# Substitutions in a nanobody against a heme-binding protein

The target is a heme-binding protein from Paenibacillus montanisoli.

Target sequence: MSLTLAKHLLAASVHKAVLMGLRCDIAIADEGGNMVAFYRMDQARAGDIEVSQNKAWSSVALKMPTSVIAQMAQPGGDAYGINTTNNGRVVILGGGIPLRSRNKVIGGVGVSGGTSAQDAEVADAAVQAFHYLASHAT

Starting nanobody, numbered sequentially along the chain: EVQLVESGGGVVQPGGSLRLSCVASRIIVSLRYMAWYRQTPGNQRDWLATIDDDGSTAYADSVKGRFTVSRDNAKNTVYLQMNSLRPEDTALYYCRDLTGSYWGQGTLVTVSS

A model of the two together, with the target as the first chain:
């Protein structure tokens, strides 16, 4: 994950959030779950800052979308209670998506500011931009 | 706009089989966690099956051994093969992209004696 790539991904998610009428916090993490870049849209809620960063981290750390983590964490699910692990850092809300290159997680995107479904859509804009850039950069 | 379009629902006798299809646009299903859900009136949507981006599958206990999720990457389509159908399987069936949190409009399955 480079800063240049992270800035392109952030721009794609910001553009999507604007089209949806949302004010989001958007985070890009590397393969270690460390923050590379972060945008806070004007008037985005401060409470969503750490949530967006933890969604990016969760998707990298568990190598799956946070919407999938949320599905598994339902009562009776195999991952019920996972959100209490890692000092509560694991987020069981949609909006975190790992970025894969050659079947390896190289980073993650995290979005918070709308519903969990809207956050996932905004994060997916970064994922689609990532795949577009990967297919045209080489 | 991402679109998921389910088809293949209908009326079937108990013990029968149906195959549901979900054709996707604006996403590549082989890069996604794709899932099937169902809903009966007055209830929440129940998760049934997931196929992940590496082709691994998982099932709810209520459908294990009877339902199979699969995909055809060339057709950008996800399938749900439903065998040994029971009256309690009567529901509106939805395709979902879990990765981006997109839903289809659903296809109705009725199992009647």
């Amino acid at each position: 994950m480079s800063l240049t790539l992270a800035k392109h991904l952030l721009a794609a998610s910001v553009h999507k959030a604007v089209l949806m009428g949302l004010r989001c916090d958007i985070a890009i993490a590397d393969e270690g779950g460390n923050m590379v870049a972060f945008y806070r849209m004007d008037q985005a809620r401060a409470g969503d800052i750490e949530v967006s960063q933890n969604k990016a981290w969760s998707s990298v750390a568990l190598k799956m979308p946070t919407s999938v983590i949320a599905q598994m964490a339902q009562p009776g699910g195999d991952a019920y209670g996972i959100n209490t692990t890692n000092n509560g850092r694991v987020v069981i809300l949609g909006g975190g998506i790992p970025l894969r290159s050659r079947n390896k997680v190289i980073g993650g995107v995290g979005v918070s500011g709308g519903t969990s479904a809207q956050d996932a859509e905004v994060a997916d804009a970064a994922v689609q931009a990532f795949h577009y850039l990967a297919s045209h950069a080489t | 706009e991402v679109q998921l379009v389910e088809s293949g629902g209908g009326v079937v006798q108990p013990g029968g089989s149906l195959r549901l299809s979900c054709v996707a646009s604006r996403i590549i299903v082989s890069l996604r966690y794709m899932a099937w859900y169902r809903q009966t009136p007055g209830n929440q949507r129940d998760w049934l099956a997931t196929i992940d981006d590496d082709g691994s599958t998982a099932y709810a206990d209520s459908v294990k051994g009877r339902f199979t999720v699969s995909r055809d990457n060339a057709k950008n389509t996800v399938y749900l093969q439903m065998n040994s159908l029971r009256p309690e399987d009567t529901a509106l069936y939805y395709c979902r992209d879990l990765t981006g949190s997109y839903w289809g409009q659903g296809t109705l399955v009725t199992v009647s004696s």

All structures and binding changes described here are computed predictions, not experimental observations.

## T99A

Thr99, in the nanobody's CDR3, rests against the target's Pro65 and Ile97. The T99A variant's predicted binding falls far below that of the starting design. Alanine still reaches both residues, so the contacts alone do not explain the drop. Threonine's branched side chain may fill the space better or help shape the loop.

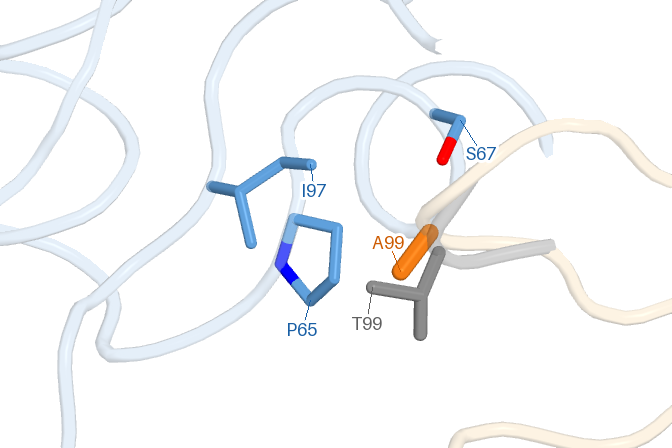
T99A beside target Pro65, Ser67 and Ile97, with the old side chain in gray, the new one in orange and target residues in blue. In every panel, a dashed line is a polar contact in that particular model; a bond that most other predictions lack is treated as absent in the text.

## R32T

Arg32 in CDR1 forms a salt bridge with Asp124, on a target helix. The R32T substitution is predicted to reduce affinity sharply, and the model cannot place the nanobody reliably. Threonine is short and uncharged, so it probably leaves the aspartate without an important partner.

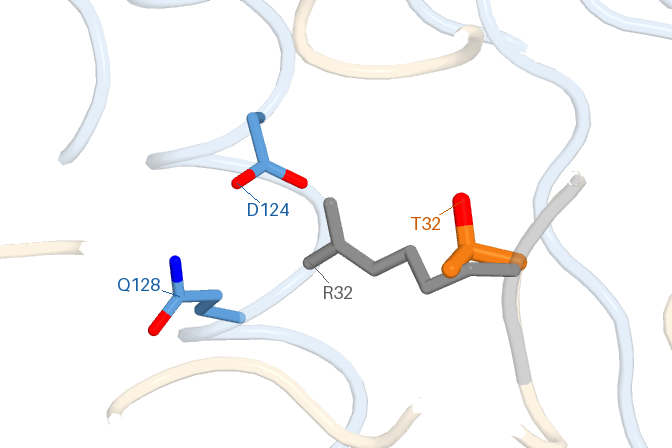
R32T laid onto the earlier design's pose, with target Asp124 and Gln128.

## R26K

The nanobody's Arg26, in CDR1, only grazes target Gln128. If R26K is made, binding is likely to be much poorer. Lys26 makes no lasting contact, while the nanobody's Arg32 leaves target Asp124, hydrogen-bonds to target Asn103 and approaches the like charge of target Arg100. The lost salt bridge may account for the result, though it is unclear why so mild a change would disturb it.

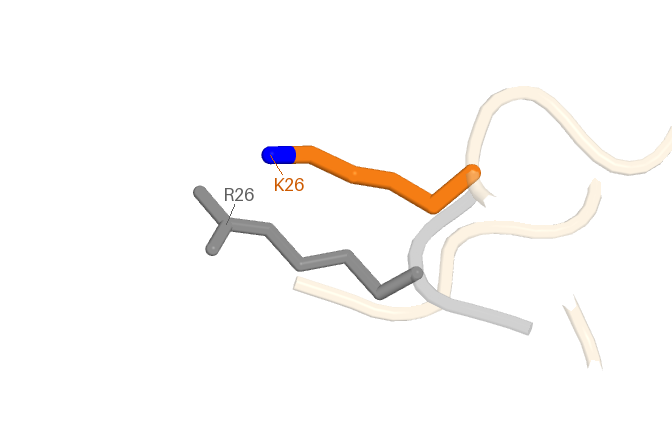
R26K, with no target residue near enough to be drawn.

## S101I and Y102H

In CDR3, Ser101 sits against target Ala117, while Tyr102 lies along target Glu121 and Asp124 and hydrogen-bonds to the latter. Variant S101I/Y102H behaves in the model as a severely compromised binder, with no dependable placement. Isoleucine may crowd the helix, or histidine may be too short to replace tyrosine, but the two effects cannot be separated.

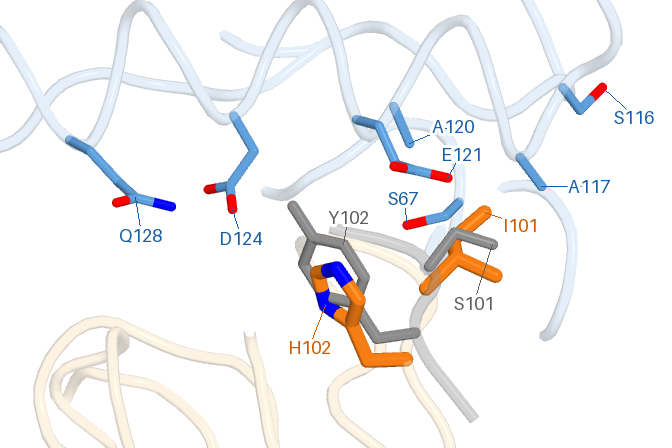
S101I and Y102H, with target residues including Ala117, Glu121 and Asp124.

## D53Q

Asp53 in CDR2 makes a salt bridge with Arg100, on a target strand. The D53Q variant outperforms the starting design in predicted binding and becomes the best design so far. Gln53 only brushes the arginine, so the contacts do not explain the gain. An exposed salt bridge can be worth little once the cost of displacing water is paid, which may apply here.

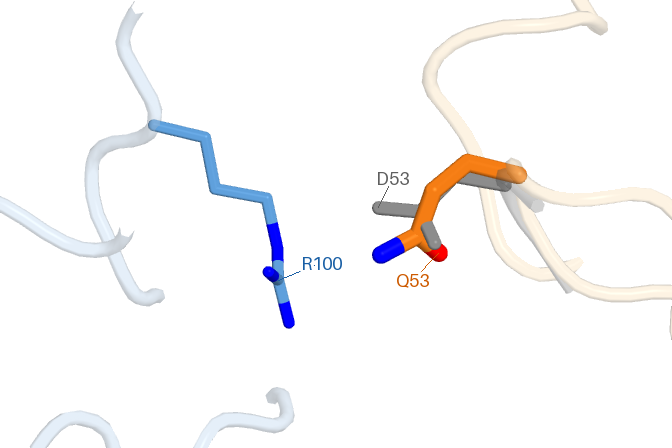
D53Q beside target Arg100.

## L98Y and Y102H

Leu98 in CDR3 leans on target Val68 and hydrogen-bonds through its backbone to target Ser67, while Tyr102 engages target Glu121 and Asp124. Together, the L98Y and Y102H substitutions greatly reduce predicted affinity relative to the D53Q design. The binding arrangement becomes uncertain. Both ends of this CDR3 contact patch change at once, so either substitution could be responsible.

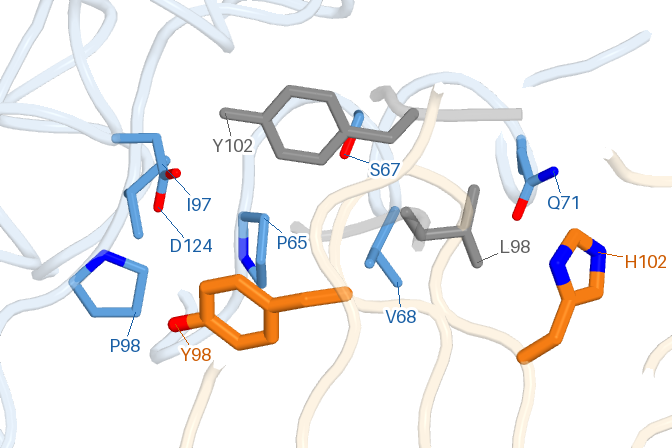
L98Y and Y102H, with target residues including Ser67, Val68, Gln71 and Asp124.

## R32S and G100L

Arg32 supplies the salt bridge to target Asp124, and the nanobody's Gly100, in CDR3, skims target Ala117, Ala120, Glu121 and Asp124. If R32S and G100L are made, binding is likely to be far poorer than for the best design so far. No convincing complex emerges. Serine removes the charge, as threonine did, and leucine may not fit so close to the helix. Either could suffice.

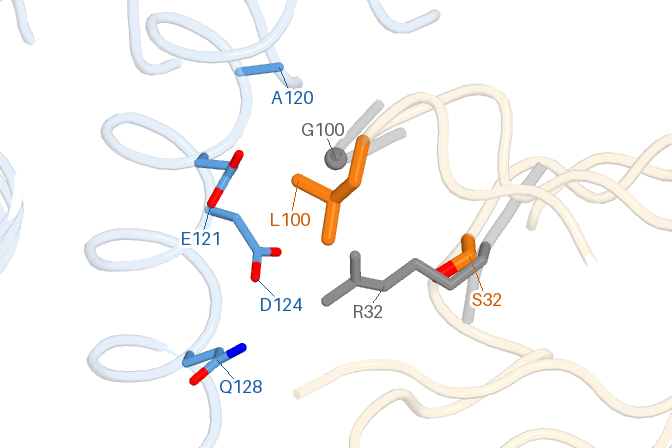
R32S and G100L, with target Ala120, Glu121, Asp124 and Gln128.

## L31E and G100N

In the D53Q design, Leu31 of CDR1 has no persistent target contact, and Gly100 lies lightly against the helix bearing Asp124. Variant L31E/G100N is modelled as a much weaker binder.

Glu31 grazes target His131, Leu98 gains contact with target Gln71, and Asn100 meets target Ala120 and Asp124, hydrogen-bonding to the aspartate. However, the nanobody's Tyr102 loses its hold on Asp124. Asparagine may displace the tyrosine, although Glu31 could also contribute to the decline.

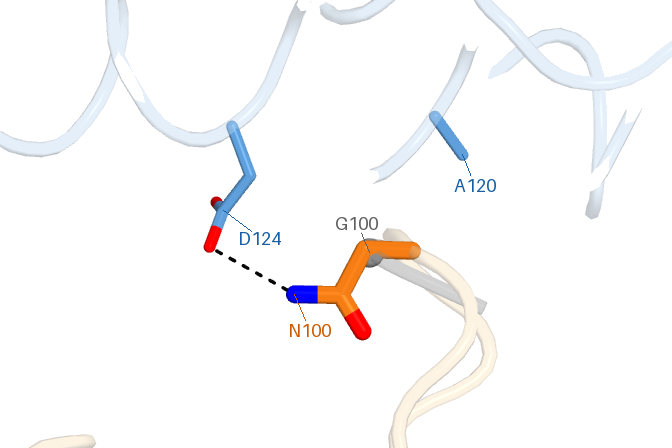
G100N beside target Ala120 and Asp124.

## Y102R

Tyr102 covers target Glu121 and Asp124 and hydrogen-bonds to Asp124. The Y102R variant's predicted binding parallels that of the best design so far, which keeps its tyrosine. Arginine retains contact with Glu121 and forms a salt bridge with Asp124. It also nears target Lys16, while the nanobody's Asp97 ends up close to Asp124. These like-charge encounters may cancel the benefit.

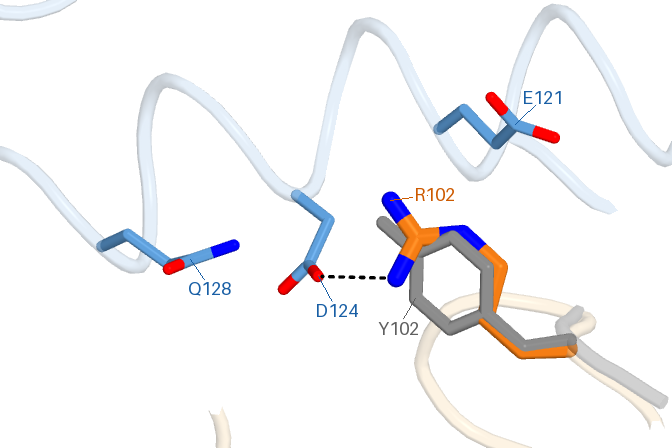
Y102R with target Glu121, Asp124 and Gln128.

## Y33H and S101E

Tyr33 in CDR1 lies across target Met64, Pro65 and Val68, and Ser101 touches target Ala117. The Y33H and S101E substitutions together cut predicted affinity steeply. His33 keeps Pro65 and Val68 but loses Met64, while Glu101 contacts target Ser67, Ala117 and Ala120. The smaller ring may cover too little nonpolar surface, and the glutamate may be poorly accommodated beside alanines. Their separate shares are unknown.

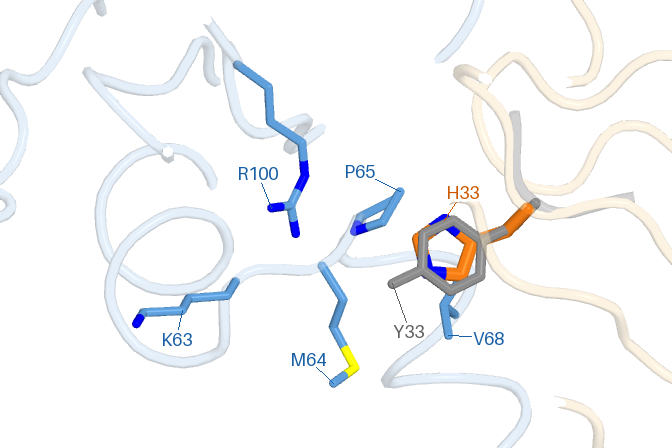
Y33H with target residues including Met64, Pro65 and Val68.

## L98Y

Here only Leu98 changes, the residue that meets target Val68 and bonds through its backbone to target Ser67. If L98Y is made, binding is likely to be far poorer, and the model finds no trustworthy placement. This substitution alone is enough to explain the earlier L98Y/Y102H result. The longer, rigid ring probably cannot fit while the backbone stays near Ser67.

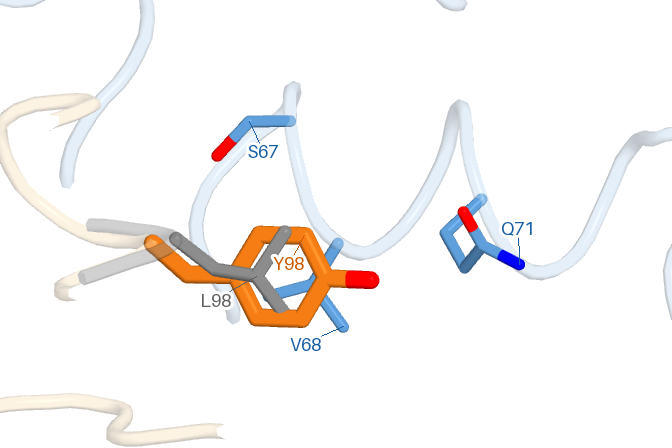
L98Y with target Ser67, Val68 and Gln71.

## Y33W and D52S

Tyr33 covers target Met64, Pro65 and Val68, whereas Asp52 in CDR2 makes no consistent target contact. Variant Y33W/D52S behaves as an improved binder in the predictions, and both substitutions join D53Q in the best design so far.

Trp33 meets the same three residues, and Ser52 remains out of contact. The broader indole ring may cover this nonpolar patch more fully, but removing the charge at position 52 could also help.

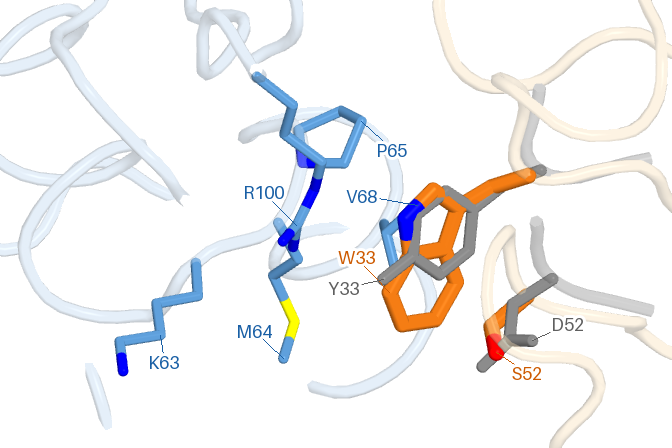
Y33W and D52S, with target residues including Met64, Pro65, Val68 and Arg100.

## L31F

In the updated design, the nanobody's Leu31 rests on target His131. The L31F variant's computed binding matches that of the best design so far, and leucine stays. Phenylalanine makes only glancing contact with the histidine, suggesting that a larger nonpolar group gains little here.

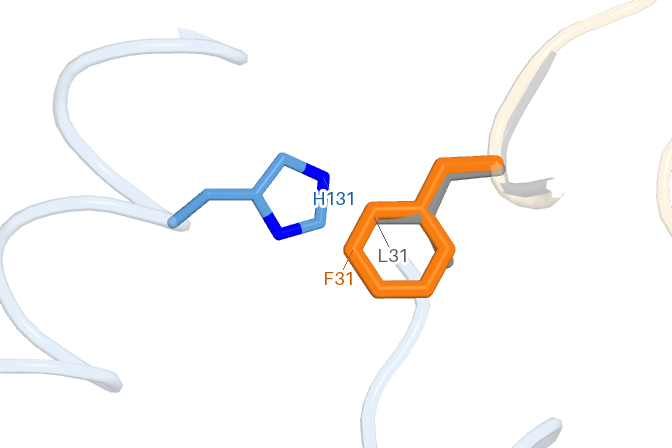
L31F beside target His131.

## R26K and R32F

In CDR1, Arg26 brushes target Gln128 and Arg32 pairs with target Asp124. The R26K and R32F substitutions are predicted to lower affinity drastically, leaving the nanobody's position unresolved. Phenylalanine offers bulk without charge, so the result fits a need for the salt bridge, though R26K may share the responsibility.

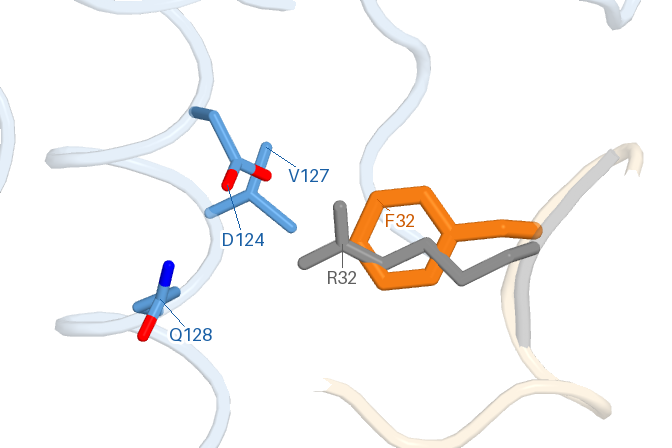
R32F laid onto the earlier design's pose, with target Asp124, Val127 and Gln128.

## G100S and Y102H

The nanobody's Gly100 skims the target helix from Ala117 to Asp124, and Tyr102 contacts Glu121 and Asp124 on that helix. If G100S and Y102H are made, binding is likely to be poorer, so neither is kept.

Ser100 touches Asp124, but His102 reaches only Glu121, and the nanobody's Asp97 comes near the like-charged Asp124. Losing the tyrosine's hydrogen bond is a plausible cause, although neither substitution is tested alone.

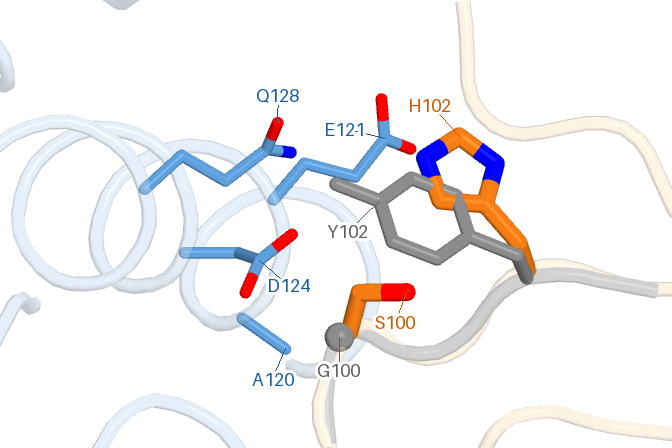
G100S and Y102H, with target Ala120, Glu121, Asp124 and Gln128.

## T50W

Thr50 in CDR2 has no regular contact with the target. Variant T50W is predicted to be an improved binder and becomes the best design so far. Trp50 reaches Val68, Gln71 and Met72 on a target helix. Its large ring probably fills space that threonine leaves open, extending the largely nonpolar surface already covered by the nanobody's Trp33.

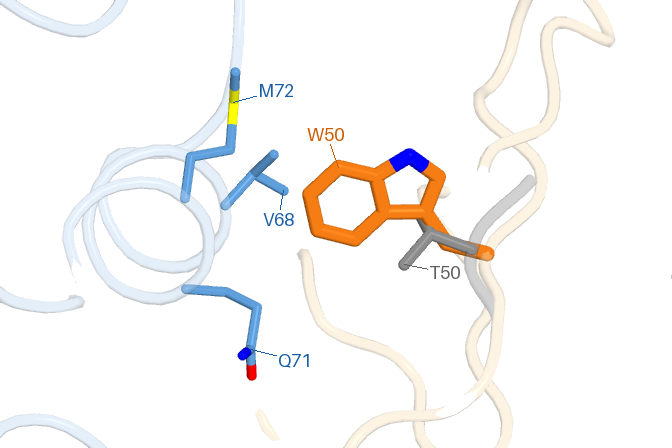
T50W with target Val68, Gln71 and Met72.

## R26K in the T50W design

The nanobody's Arg26 still just reaches target Gln128. This time, the R26K variant's predicted binding is on a par with the best design so far, and arginine is retained. Lysine makes the same faint contact. The earlier large drop therefore does not show a strict need for arginine. The substitutions added since then may hold the complex more steadily.

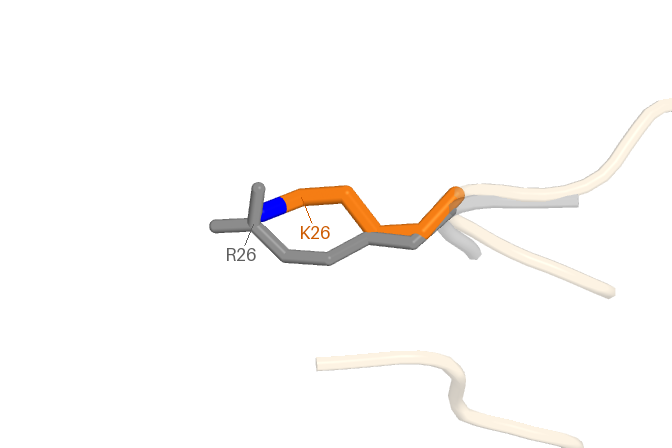
R26K in the T50W design, with no target residue within drawing range.

## R32K

Arg32 continues to pair with target Asp124. The R32K substitution reduces predicted affinity and is not kept. Lysine preserves the salt bridge, but the nanobody's Tyr102 loses its contact and hydrogen bond with Asp124, and its Asp97 lies close to that same negative charge. Arginine's broad guanidinium group may organize this cluster in a way that charge alone cannot.

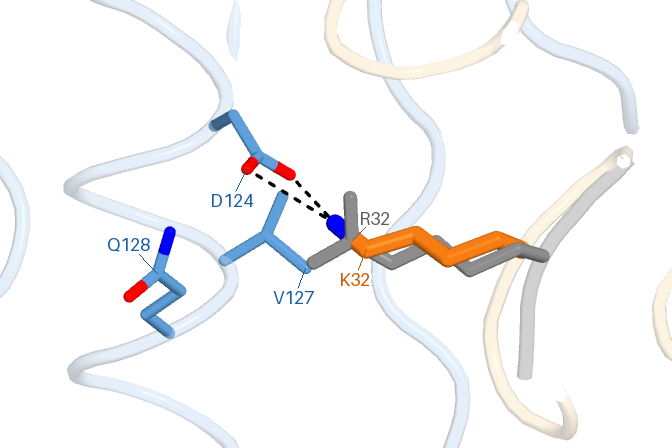
R32K with target Asp124, Val127 and Gln128.

## The resulting design

The best design overall carries Y33W, T50W, D52S and D53Q. Its predicted binding is far better than that of the starting nanobody, and its interface is modelled with confidence.

Final sequence: EVQLVESGGGVVQPGGSLRLSCVASRIIVSLRWMAWYRQTPGNQRDWLAWISQDGSTAYADSVKGRFTVSRDNAKNTVYLQMNSLRPEDTALYYCRDLTGSYWGQGTLVTVSS

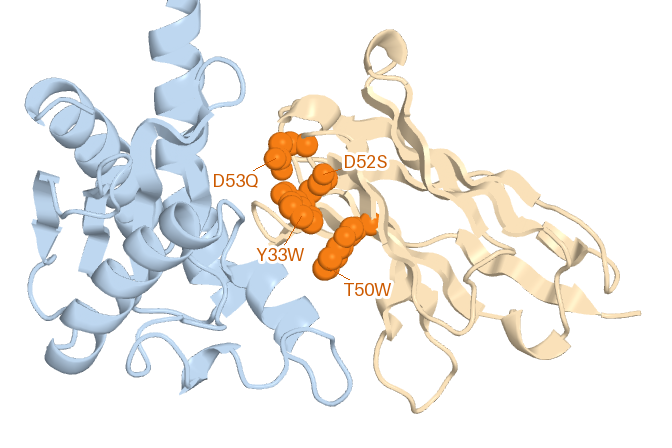
The final complex, with the target in pale blue, the nanobody in pale orange and the substituted side chains as orange spheres.

## What this target wants from a binder

The predictions favor large aromatic side chains over the target's Met64, Pro65, Val68 and Met72. The nanobody's Trp50 is the clearest example, while the benefit of Trp33 cannot be separated from that of Ser52. Framework residues Tyr37 and Trp47 border this patch at target Gln71.

At target Asp124, the predictions favor arginine at nanobody position 32, supported by a long polar side chain at 102, either tyrosine or arginine. At target Arg100, a neutral Gln53 fares better than a salt-bridging aspartate.

The middle of CDR3 appears to need a close fit, with Leu98 against target Ser67 and Val68, and Thr99 against target Pro65 and Ile97. Keeping the nanobody's Gly100 and Ser101 small is prudent, though they are only ever changed alongside other residues. The predictions argue against tyrosine at 98, alanine at 99, an uncharged residue at 32, and new contacts that come at the expense of the existing bonds to target Asp124.